An arginine sits on a helix at one side of this binding site, close to two acidic residues, while other helices offer aromatic side chains and bare glycines. The target is a HEPN domain-containing protein from candidate division MSBL1, and the binder is an antibody Fv.

Target sequence: MDDLEELEFKDEESAFRTAKKLQKEAMKMLREGDIRNAAEKAWGTTLNAVRGAILAKRIAEPGDLEVSTGVSKNIREAVPENLVDEYFKRMGELHGACFYNGVCTGVERDIRRTGDIVRKFKEEARK

Starting binder: VH: QVQLVQSGAEVKKPGASVKVSCKASGYDFDELFIHWVRQAPGQRPEWMGWIFVGYSLIKYSQKFQDRVNLTRDTSASTVFMELINLRFEDTAIYYCIRDVIFGPWGQGTLVTVSS VL: EIVLTQSPLSLPVTLGQPASISCRSSQDVYEKNGGNFLNWFQQRPGQSPRRLIYKASNRLSGVPDRFSGSGSGTDFTLRISRVEAEDIGVYYCMQDREFPATFGQGTRLEIK

Here is the predicted structure of the unmutated complex.
């Protein structure tokens, strides 16, 4: 099971609160030199920010977003293409390449930038 | 559930190229992470590269980076591995493998390089 | 890259008897908070490989409990407590601790 724990995202507010929590954990792990787990937490942060944006626009129900498949299907209706690109880039680089395959070249910057990414998704959620 | 179906066996001459297809059935083609591995007769499997379909993120083994090209066709739910300038030692079964954790393997595509 | 060396390369066994396959890595495959990134695959004749064991000792769902993995760091063992006819095939260790992922030479399990 690659879910570390079941995370709350019943609505926009809880999804963004979960994203903030996960980003704090990602930065802690990064400082401790645990780059693979830091990358996975930053991916979880990104995933929950997208969940927040989708829920804010009432495109899908929380249950539809429990797995990344549901998020991936709905994201294009919720945010501009540059943020769609960022979501898939992070799925590939943080989750797939770094966390699961140990290819972590250059990901520290993306982990650190995740707070800015959350802010961009939150701004889109308000539109 | 996702299944991987590869194109059929090929016989090629040295210097030619081969393009092996790997069709994914199921949902979430944009989330597919596909490894490519080959296995020469009686030899260990050898990792060639991977592609993440959703962003077209690709990584090649240093050994193969000058001769292998991974591509995708989203409309056909298919990824491709092309190997150019074939040599006798490239005779092998080529596999596509779903998921970052080396999940289900495709059935394999035998490529035979002979004169 | 990390080199994996298996022994023996050929392992004839009698049905019902135990079998052990060794894998030694050129570098430590342990990662803090992640465990030992060492896997075991089985390739039956004419089939694609399938994974039996991940992180040195964890069986995948559907893998019989006669298969067990052990070891840490650089030395690992796959054990079959009682070999059955369906176990014939080639067994590979594989590391995914460090890019690129690499496989051992394989151990061919045969019935005497």
């Amino acid at each position: 099971m690659d879910d570390l724990e079941e995370l709350e995202f019943k609505d926009e507010e809880s999804a963004f609160r979960t994203a903030k929590k996960l980003q704090k954990e990602a930065m802690k792990m990064l400082r401790e030199g645990d780059i693979r787990n830091a990358a996975e937490k930053a991916w979880g942060t990104t995933l929950n920010a997208v969940r927040g944006a989708i829920l804010a626009k009432r495109i899908a129900e929380p249950g539809d977003l429990e797995v990344s498949t549901g998020v991936s299907k709905n994201i294009r209706e919720a945010v501009p293409e540059n943020l769609v690109d960022e979501y898939f880039k992070r799925m590939g680089e943080l989750h797939g390449a770094c966390f699961y395959n140990g290819v972590c070249t250059g990901v520290e910057r993306d982990i650190r930038r995740t707070g800015d990414i959350v802010r961009k998704f939150k701004e889109e959620a308000r539109k | 559930q996702v299944q991987l179906v590869q194109s059929g066996a090929e016989v090629k001459k040295p210097g030619a190229s081969v393009k092996v297809s790997c069709k994914a059935s199921g949902y979430d083609f944009d989330e597919l992470f596909i490894h490519w591995v080959r296995q020469a007769p009686g030899q260990r499997p050898e990792w060639m590269g991977w592609i993440f379909v959703g962003y077209s993120l690709i990584k090649y083994s240093q050994k193969f980076q000058d001769r292998v090209n991974l591509t995708r066709d989203t409309s056909a739910s298919t990824v491709f591995m092309e190997l150019i300038n074939l040599r006798f030692e490239d005779t092998a079964i080529y596999y596509c493998i779903r998921d970052v954790i080396f999940g289900p393997w495709g059935q394999g595509t035998l490529v035979t390089v002979s004169s | 890259e990390i080199v994996l060396t298996q022994s023996p390369l050929s392992l004839p066994v009698t049905l019902g008897q135990p079998a052990s396959i060794s894998c030694r890595s050129s570098q430590d495959v342990y990662e803090k908070n992640g465990g030992n990134f060492l896997n075991w695959f089985q390739q039956r004749p004419g089939q694609s490989p399938r994974r039996l064991i991940y992180k040195a000792s964890n069986r995948l769902s559907g893998v019989p409990d006669r298969f067990s993995g052990s070891g840490s760091g650089t030395d690992f063992t796959l054990r079959i407590s009682r070999v059955e006819a369906e176990d014939i095939g080639v067994y590979y260790c594989m590391q995914d601790r460090e890019f690129p992922a690499t496989f051992g030479q394989g151990t061919r399990l045969e019935i005497k």

Binder residues are marked heavy or light and numbered sequentially along each chain; all others belong to the target. Each candidate is made from the best design so far, called the parent. Every structure, gain and loss here is a computed estimate, with no measurement behind it.

## Leucine in CDR-H1

Heavy E31 hydrogen-bonds to target S68, T69 and S72 and lies against M91. Does heavy E31L weaken the interaction?

Yes, the predicted interaction is far weaker, and no reliable pose emerges. Leucine's side chain cannot make those hydrogen bonds, and this parent may have nothing to offset their loss.

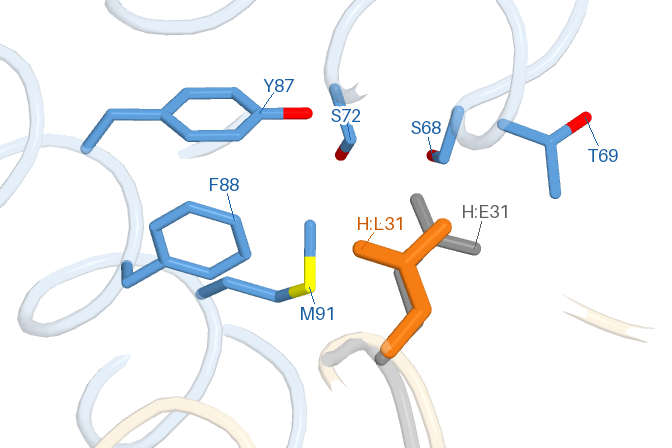
Heavy E31L near target S68, T69, S72 and M91, with the old side chain gray, the new one orange and target residues blue. The close-ups each come from a single predicted structure, whose polar contacts are dashed; only those that persist from model to model count as bonds in the text.

## Edits across three loops

Heavy D30 pairs with target R76 and touches F88, heavy Y55 covers D85, F88 and K89, and light F37 rests on R36. What word describes the effect of heavy D30E + heavy Y55T + light F37W?

Decline, and the predicted drop is steep. The binder cannot be placed with confidence. Losing the tyrosine ring may matter, but the edits cannot be separated.

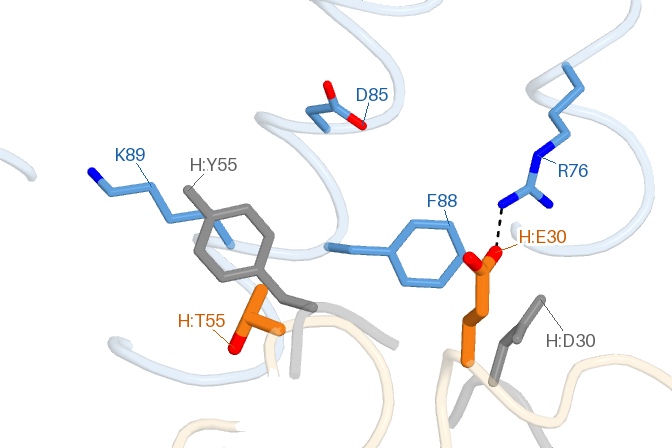
Heavy Y55T + heavy D30E with target R76, D85, F88 and K89.

## Proline in CDR-H3

Heavy V100P replaces a valine that touches target G96 and Y100. Which binds more tightly, candidate or parent?

The candidate is predicted to, and becomes the parent. Proline keeps only the Y100 contact, but heavy F33 now reaches M91, heavy W50 meets G96, and heavy D99 hydrogen-bonds to N101. The rigid ring may shape the loop so that its neighbours fit better.

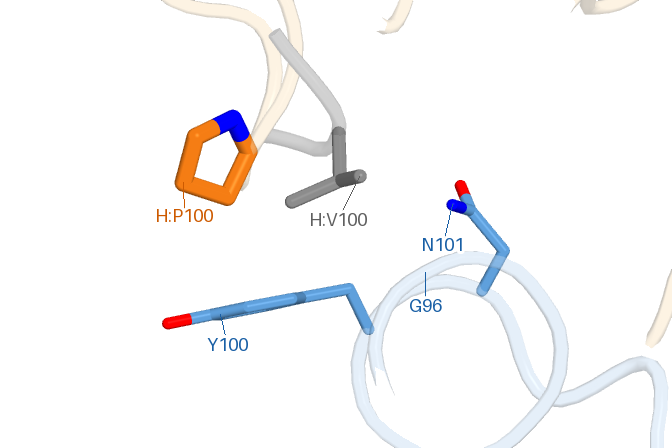
Heavy V100P with target G96, Y100 and N101.

## Aromatics in both CDR3 loops

Heavy P100 leans on target Y100, and the backbone of light R97 hydrogen-bonds to R36. Is heavy P100W + light R97Y worth synthesizing for tighter binding?

No, it is expected to bind worse. The backbone bond survives and tryptophan meets M91, H95 and G96, but heavy F33 trades M91 and G92 for N101, and heavy D28 leaves T69. The tryptophan may crowd its neighbours, though either edit could be responsible.

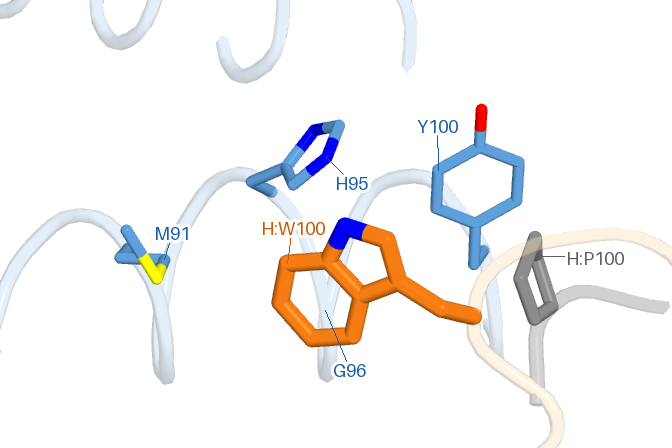
Heavy P100W with target M91, H95, G96 and Y100.

## A hydroxyl removed, a branch added

Heavy Y55 lies against target F88 and K89, while light G34 grazes N37. Could heavy Y55F + light G34V give a tighter hold?

No, the modelled hold is looser. Both positions keep their contacts, which leaves the loss unexplained.

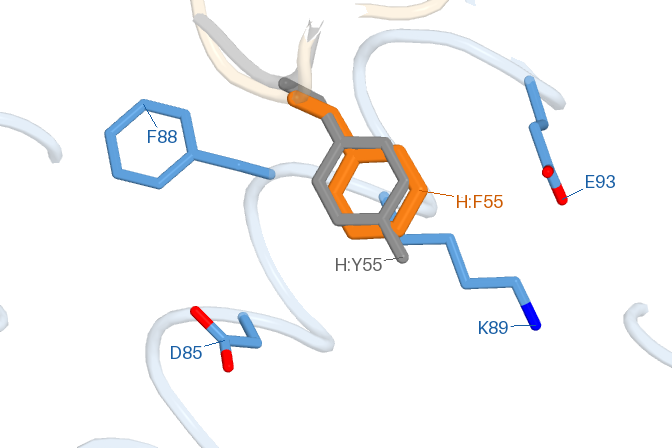
Heavy Y55F with target D85, F88, K89 and E93.

## Charge reversal in CDR-L3

Light R97 holds target R36 through a backbone hydrogen bond. Plainly, does light R97E help or harm?

It harms predicted binding. Glutamate keeps that bond and adds a salt bridge to R36, while heavy D28 loses touch with T69. Pairing charges means stripping water from them, and this bridge may not repay the cost.

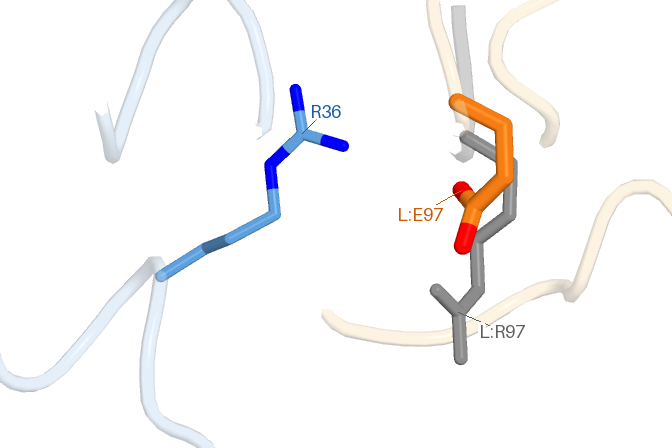
Light R97E beside target R36.

## Two aspartates

Heavy D99 hydrogen-bonds to target N101, and light D96 just brushes R36 and Y100. Does heavy D99P + light D96E weaken the interaction?

Yes, severely in the prediction, which yields no trustworthy pose. Proline removes a hydrogen-bonding side chain and may distort the loop, but its share of the damage is unknown.

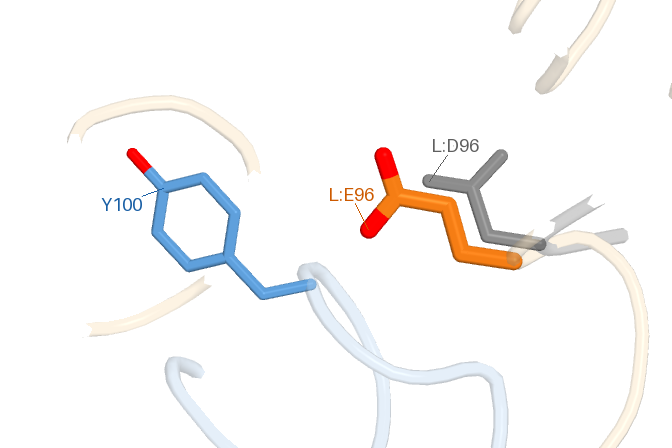
Light D96E beside target Y100.

## Returning to heavy position 31

Heavy E31 still bonds to target S68, T69 and S72 and touches M91. With heavy P100 now in place, what word sums up heavy E31L?

Decline, again a large one in computed binding, with no settled pose. The proline apparently does not compensate for the lost hydrogen bonds.

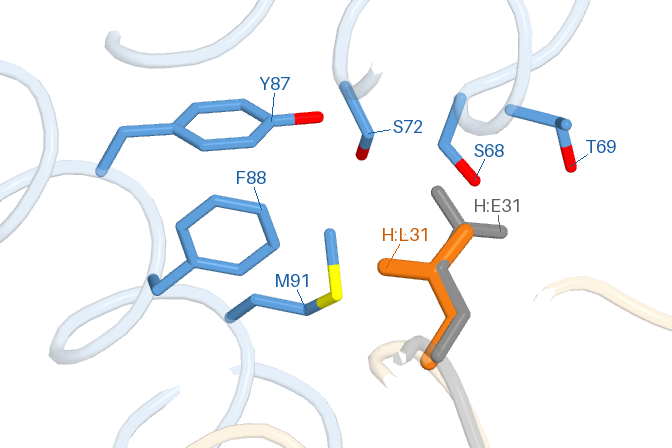
Heavy E31L laid onto the earlier design's pose, near target S68, T69, S72 and M91.

## Three light-chain edits

Light E31 forms a salt bridge with target R36 but sits near the similarly charged D34. Light K32 skims E32, D34 and N37, and light L60 has no lasting contact. Which binds more tightly, the parent or light E31Y + light K32R + light L60A?

The candidate does in the model, so all three edits carry forward. Tyrosine lies against D34 and R36, hydrogen-bonding to D34 and the R36 backbone. The new arginine forms salt bridges with E32 and D34, bonds to the E32 backbone, and reaches N37 through its own backbone. Alanine stays clear of the target. Better matching of this acidic patch is the likely benefit, though no edit is tested alone.

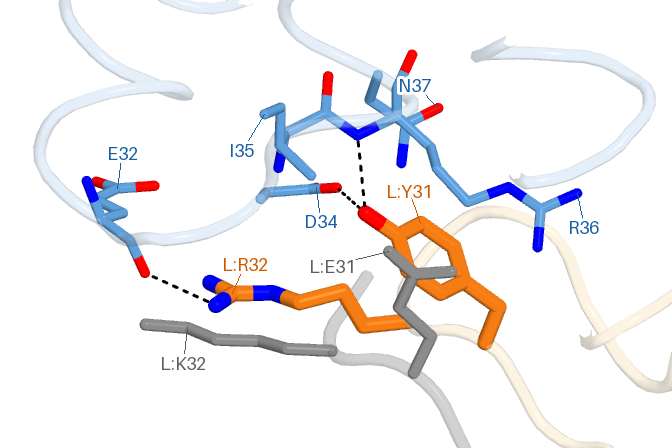
Light E31Y + light K32R with target E32, D34, R36 and N37.

## Tyrosine in CDR-H3

Heavy D99Y replaces the aspartate that bonds to target N101. Is this candidate worth making for tighter binding?

No, it is predicted to bind far worse. Tyrosine rests on target Y100 and bonds to its backbone, and light F99 gains N101. However, heavy F33 loses M91, heavy W50 loses G96, and light R32 loses its bridge to E32. The larger side chain probably unsettles the surrounding fit.

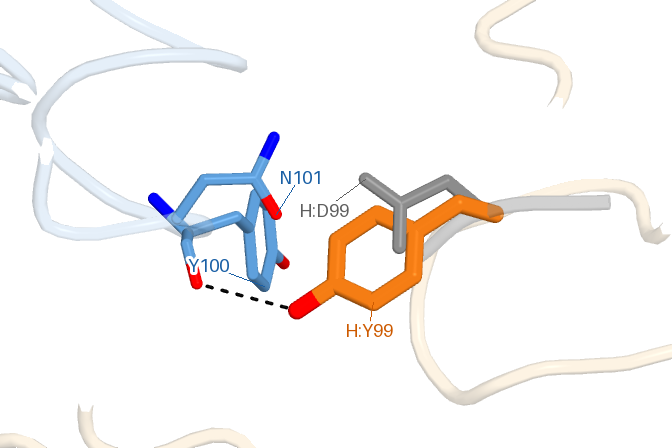
Heavy D99Y with target Y100 and N101.

## Aspartate in CDR-L3

Light R97 bonds through its backbone to target R36, with the two positive charges close together. Could light R97D tighten the hold?

No, the computed hold loosens, although the backbone bond remains and a salt bridge to R36 appears. These contacts do not account for the result, but both acids have now fared worse than arginine.

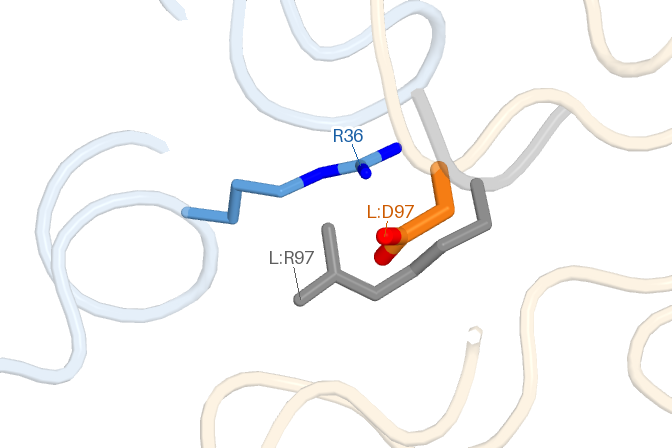
Light R97D beside target R36.

## Leucine in CDR-H2

Heavy F52 nestles against target F88, M91 and G92. Put simply, does heavy F52L help or harm?

It greatly harms predicted binding and leaves the pose uncertain. Glycine exposes a flat stretch of helix, which a ring probably covers better than branched leucine can.

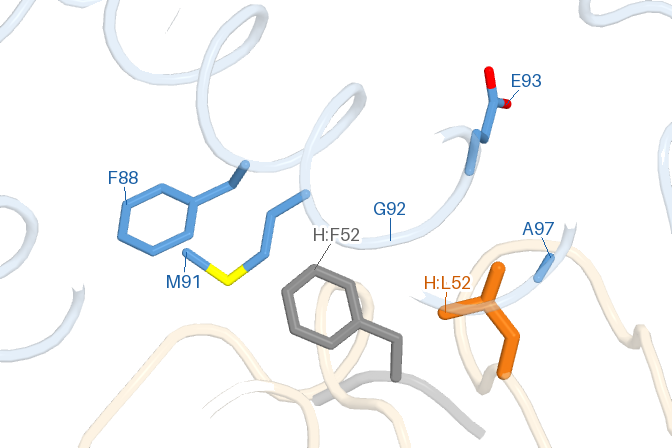
Heavy F52L with target F88, M91 and G92.

## Neighbours in CDR-H1

In this parent, heavy D30 touches only target F88, while heavy E31 retains its bonds to S68, T69 and S72 and its contact with M91. Does heavy D30E + heavy E31L weaken the interaction?

No, the predicted interaction tightens, and this becomes the parent. Heavy E30 keeps F88 and forms a salt bridge with R76, while heavy L31 fits against S68, T69, S72 and M91. The longer acid may supply an anchor that makes leucine acceptable. The light chain has also changed since leucine was last tried, so it too could contribute.

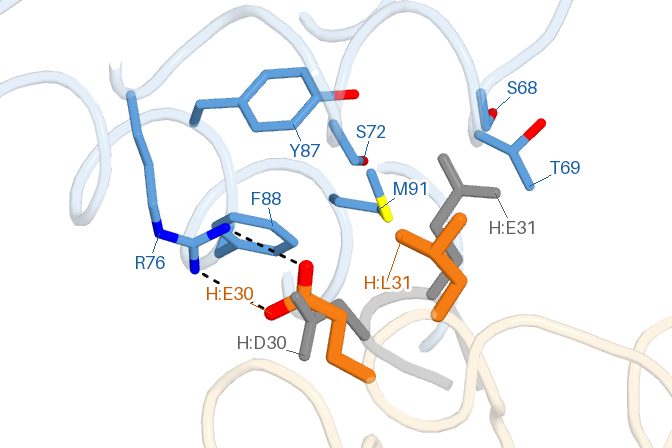
Heavy D30E + heavy E31L with target S68, T69, S72, R76, F88 and M91.

## Both CDR1 loops

Heavy E30 engages target R76 and F88, heavy F33 covers M91 and G96, and light R32 contacts E32, D34 and N37. What word captures heavy E30Y + heavy F33N + light R32N?

Decline, a sharp one in predicted binding. There is no dependable pose to inspect, but removing two charges and a packing ring plausibly undermines several anchors at once.

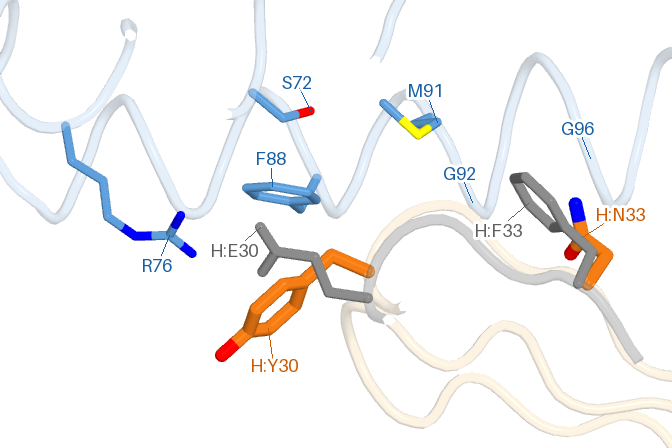
Heavy E30Y + heavy F33N laid onto the earlier design's pose, near target R76, F88, M91 and G96.

## Around the target's methionine

Heavy L31, heavy F33 and heavy F52 all touch target M91, along with nearby helix residues. Which binds more tightly, the parent or heavy L31A + heavy F33W + heavy F52N?

The parent does, by a wide computed margin, and the candidate finds no convincing placement. Losing the heavy F52 ring is a reasonable suspect, given the leucine result there, but all three edits may matter.

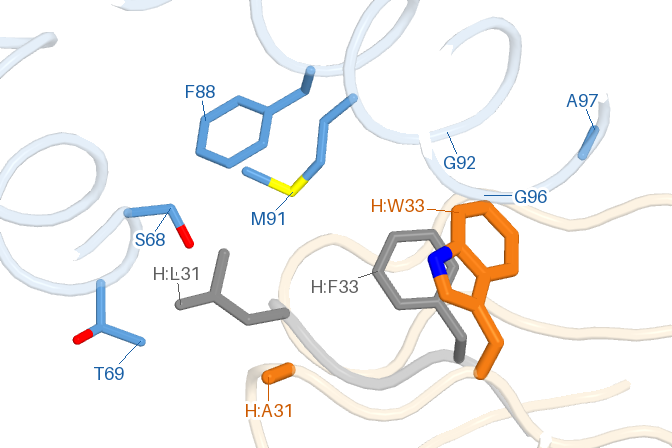
Heavy F33W + heavy L31A with target S68, T69, M91 and G96.

## Serine in CDR-L1

Light G34 makes no consistent contact with the target in this parent. Is light G34S worth synthesizing for tighter binding?

Yes, probably: predicted binding improves, and the edit is kept. Serine hydrogen-bonds to target N37. A small polar side chain seems to suit a spot where valine, tried alongside another edit, only grazed the target.

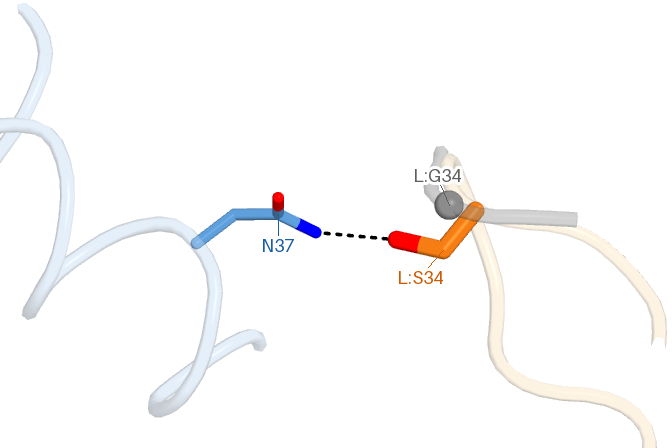
Light G34S beside target N37.

## What the target asks of a binder

The best design carries heavy D30E + E31L + V100P and light E31Y + K32R + G34S + L60A, and is predicted to bind far better than the start.

Final binder: VH: QVQLVQSGAEVKKPGASVKVSCKASGYDFELLFIHWVRQAPGQRPEWMGWIFVGYSLIKYSQKFQDRVNLTRDTSASTVFMELINLRFEDTAIYYCIRDPIFGPWGQGTLVTVSS VL: EIVLTQSPLSLPVTLGQPASISCRSSQDVYYRNSGNFLNWFQQRPGQSPRRLIYKASNRASGVPDRFSGSGSGTDFTLRISRVEAEDIGVYYCMQDREFPATFGQGTRLEIK

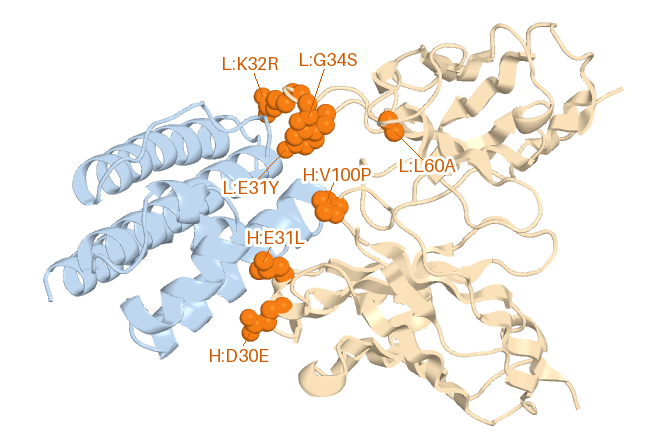
The final complex, with the target pale blue, the binder pale orange and side chains that differ from the start as orange spheres.

The predictions favor aromatic rings at heavy F33, W50, F52 and Y55 against the target helix spanning D85 to A97, with the clearest evidence for heavy F52. In CDR-H3, they favor heavy D99 bonding to target N101 and a compact heavy P100 against Y100. Heavy L31 is favored only in the context that includes heavy E30 paired with target R76.

Around target E32, D34, R36 and N37, the preference is for hydrogen-bond donors: an aromatic light Y31, a positive light R32 and a small light S34.

The predictions argue against bulky rings at heavy 99 and possibly heavy 100, against removing the ring at heavy 52, and against acids at light 97, however inviting a salt bridge to target R36 looks.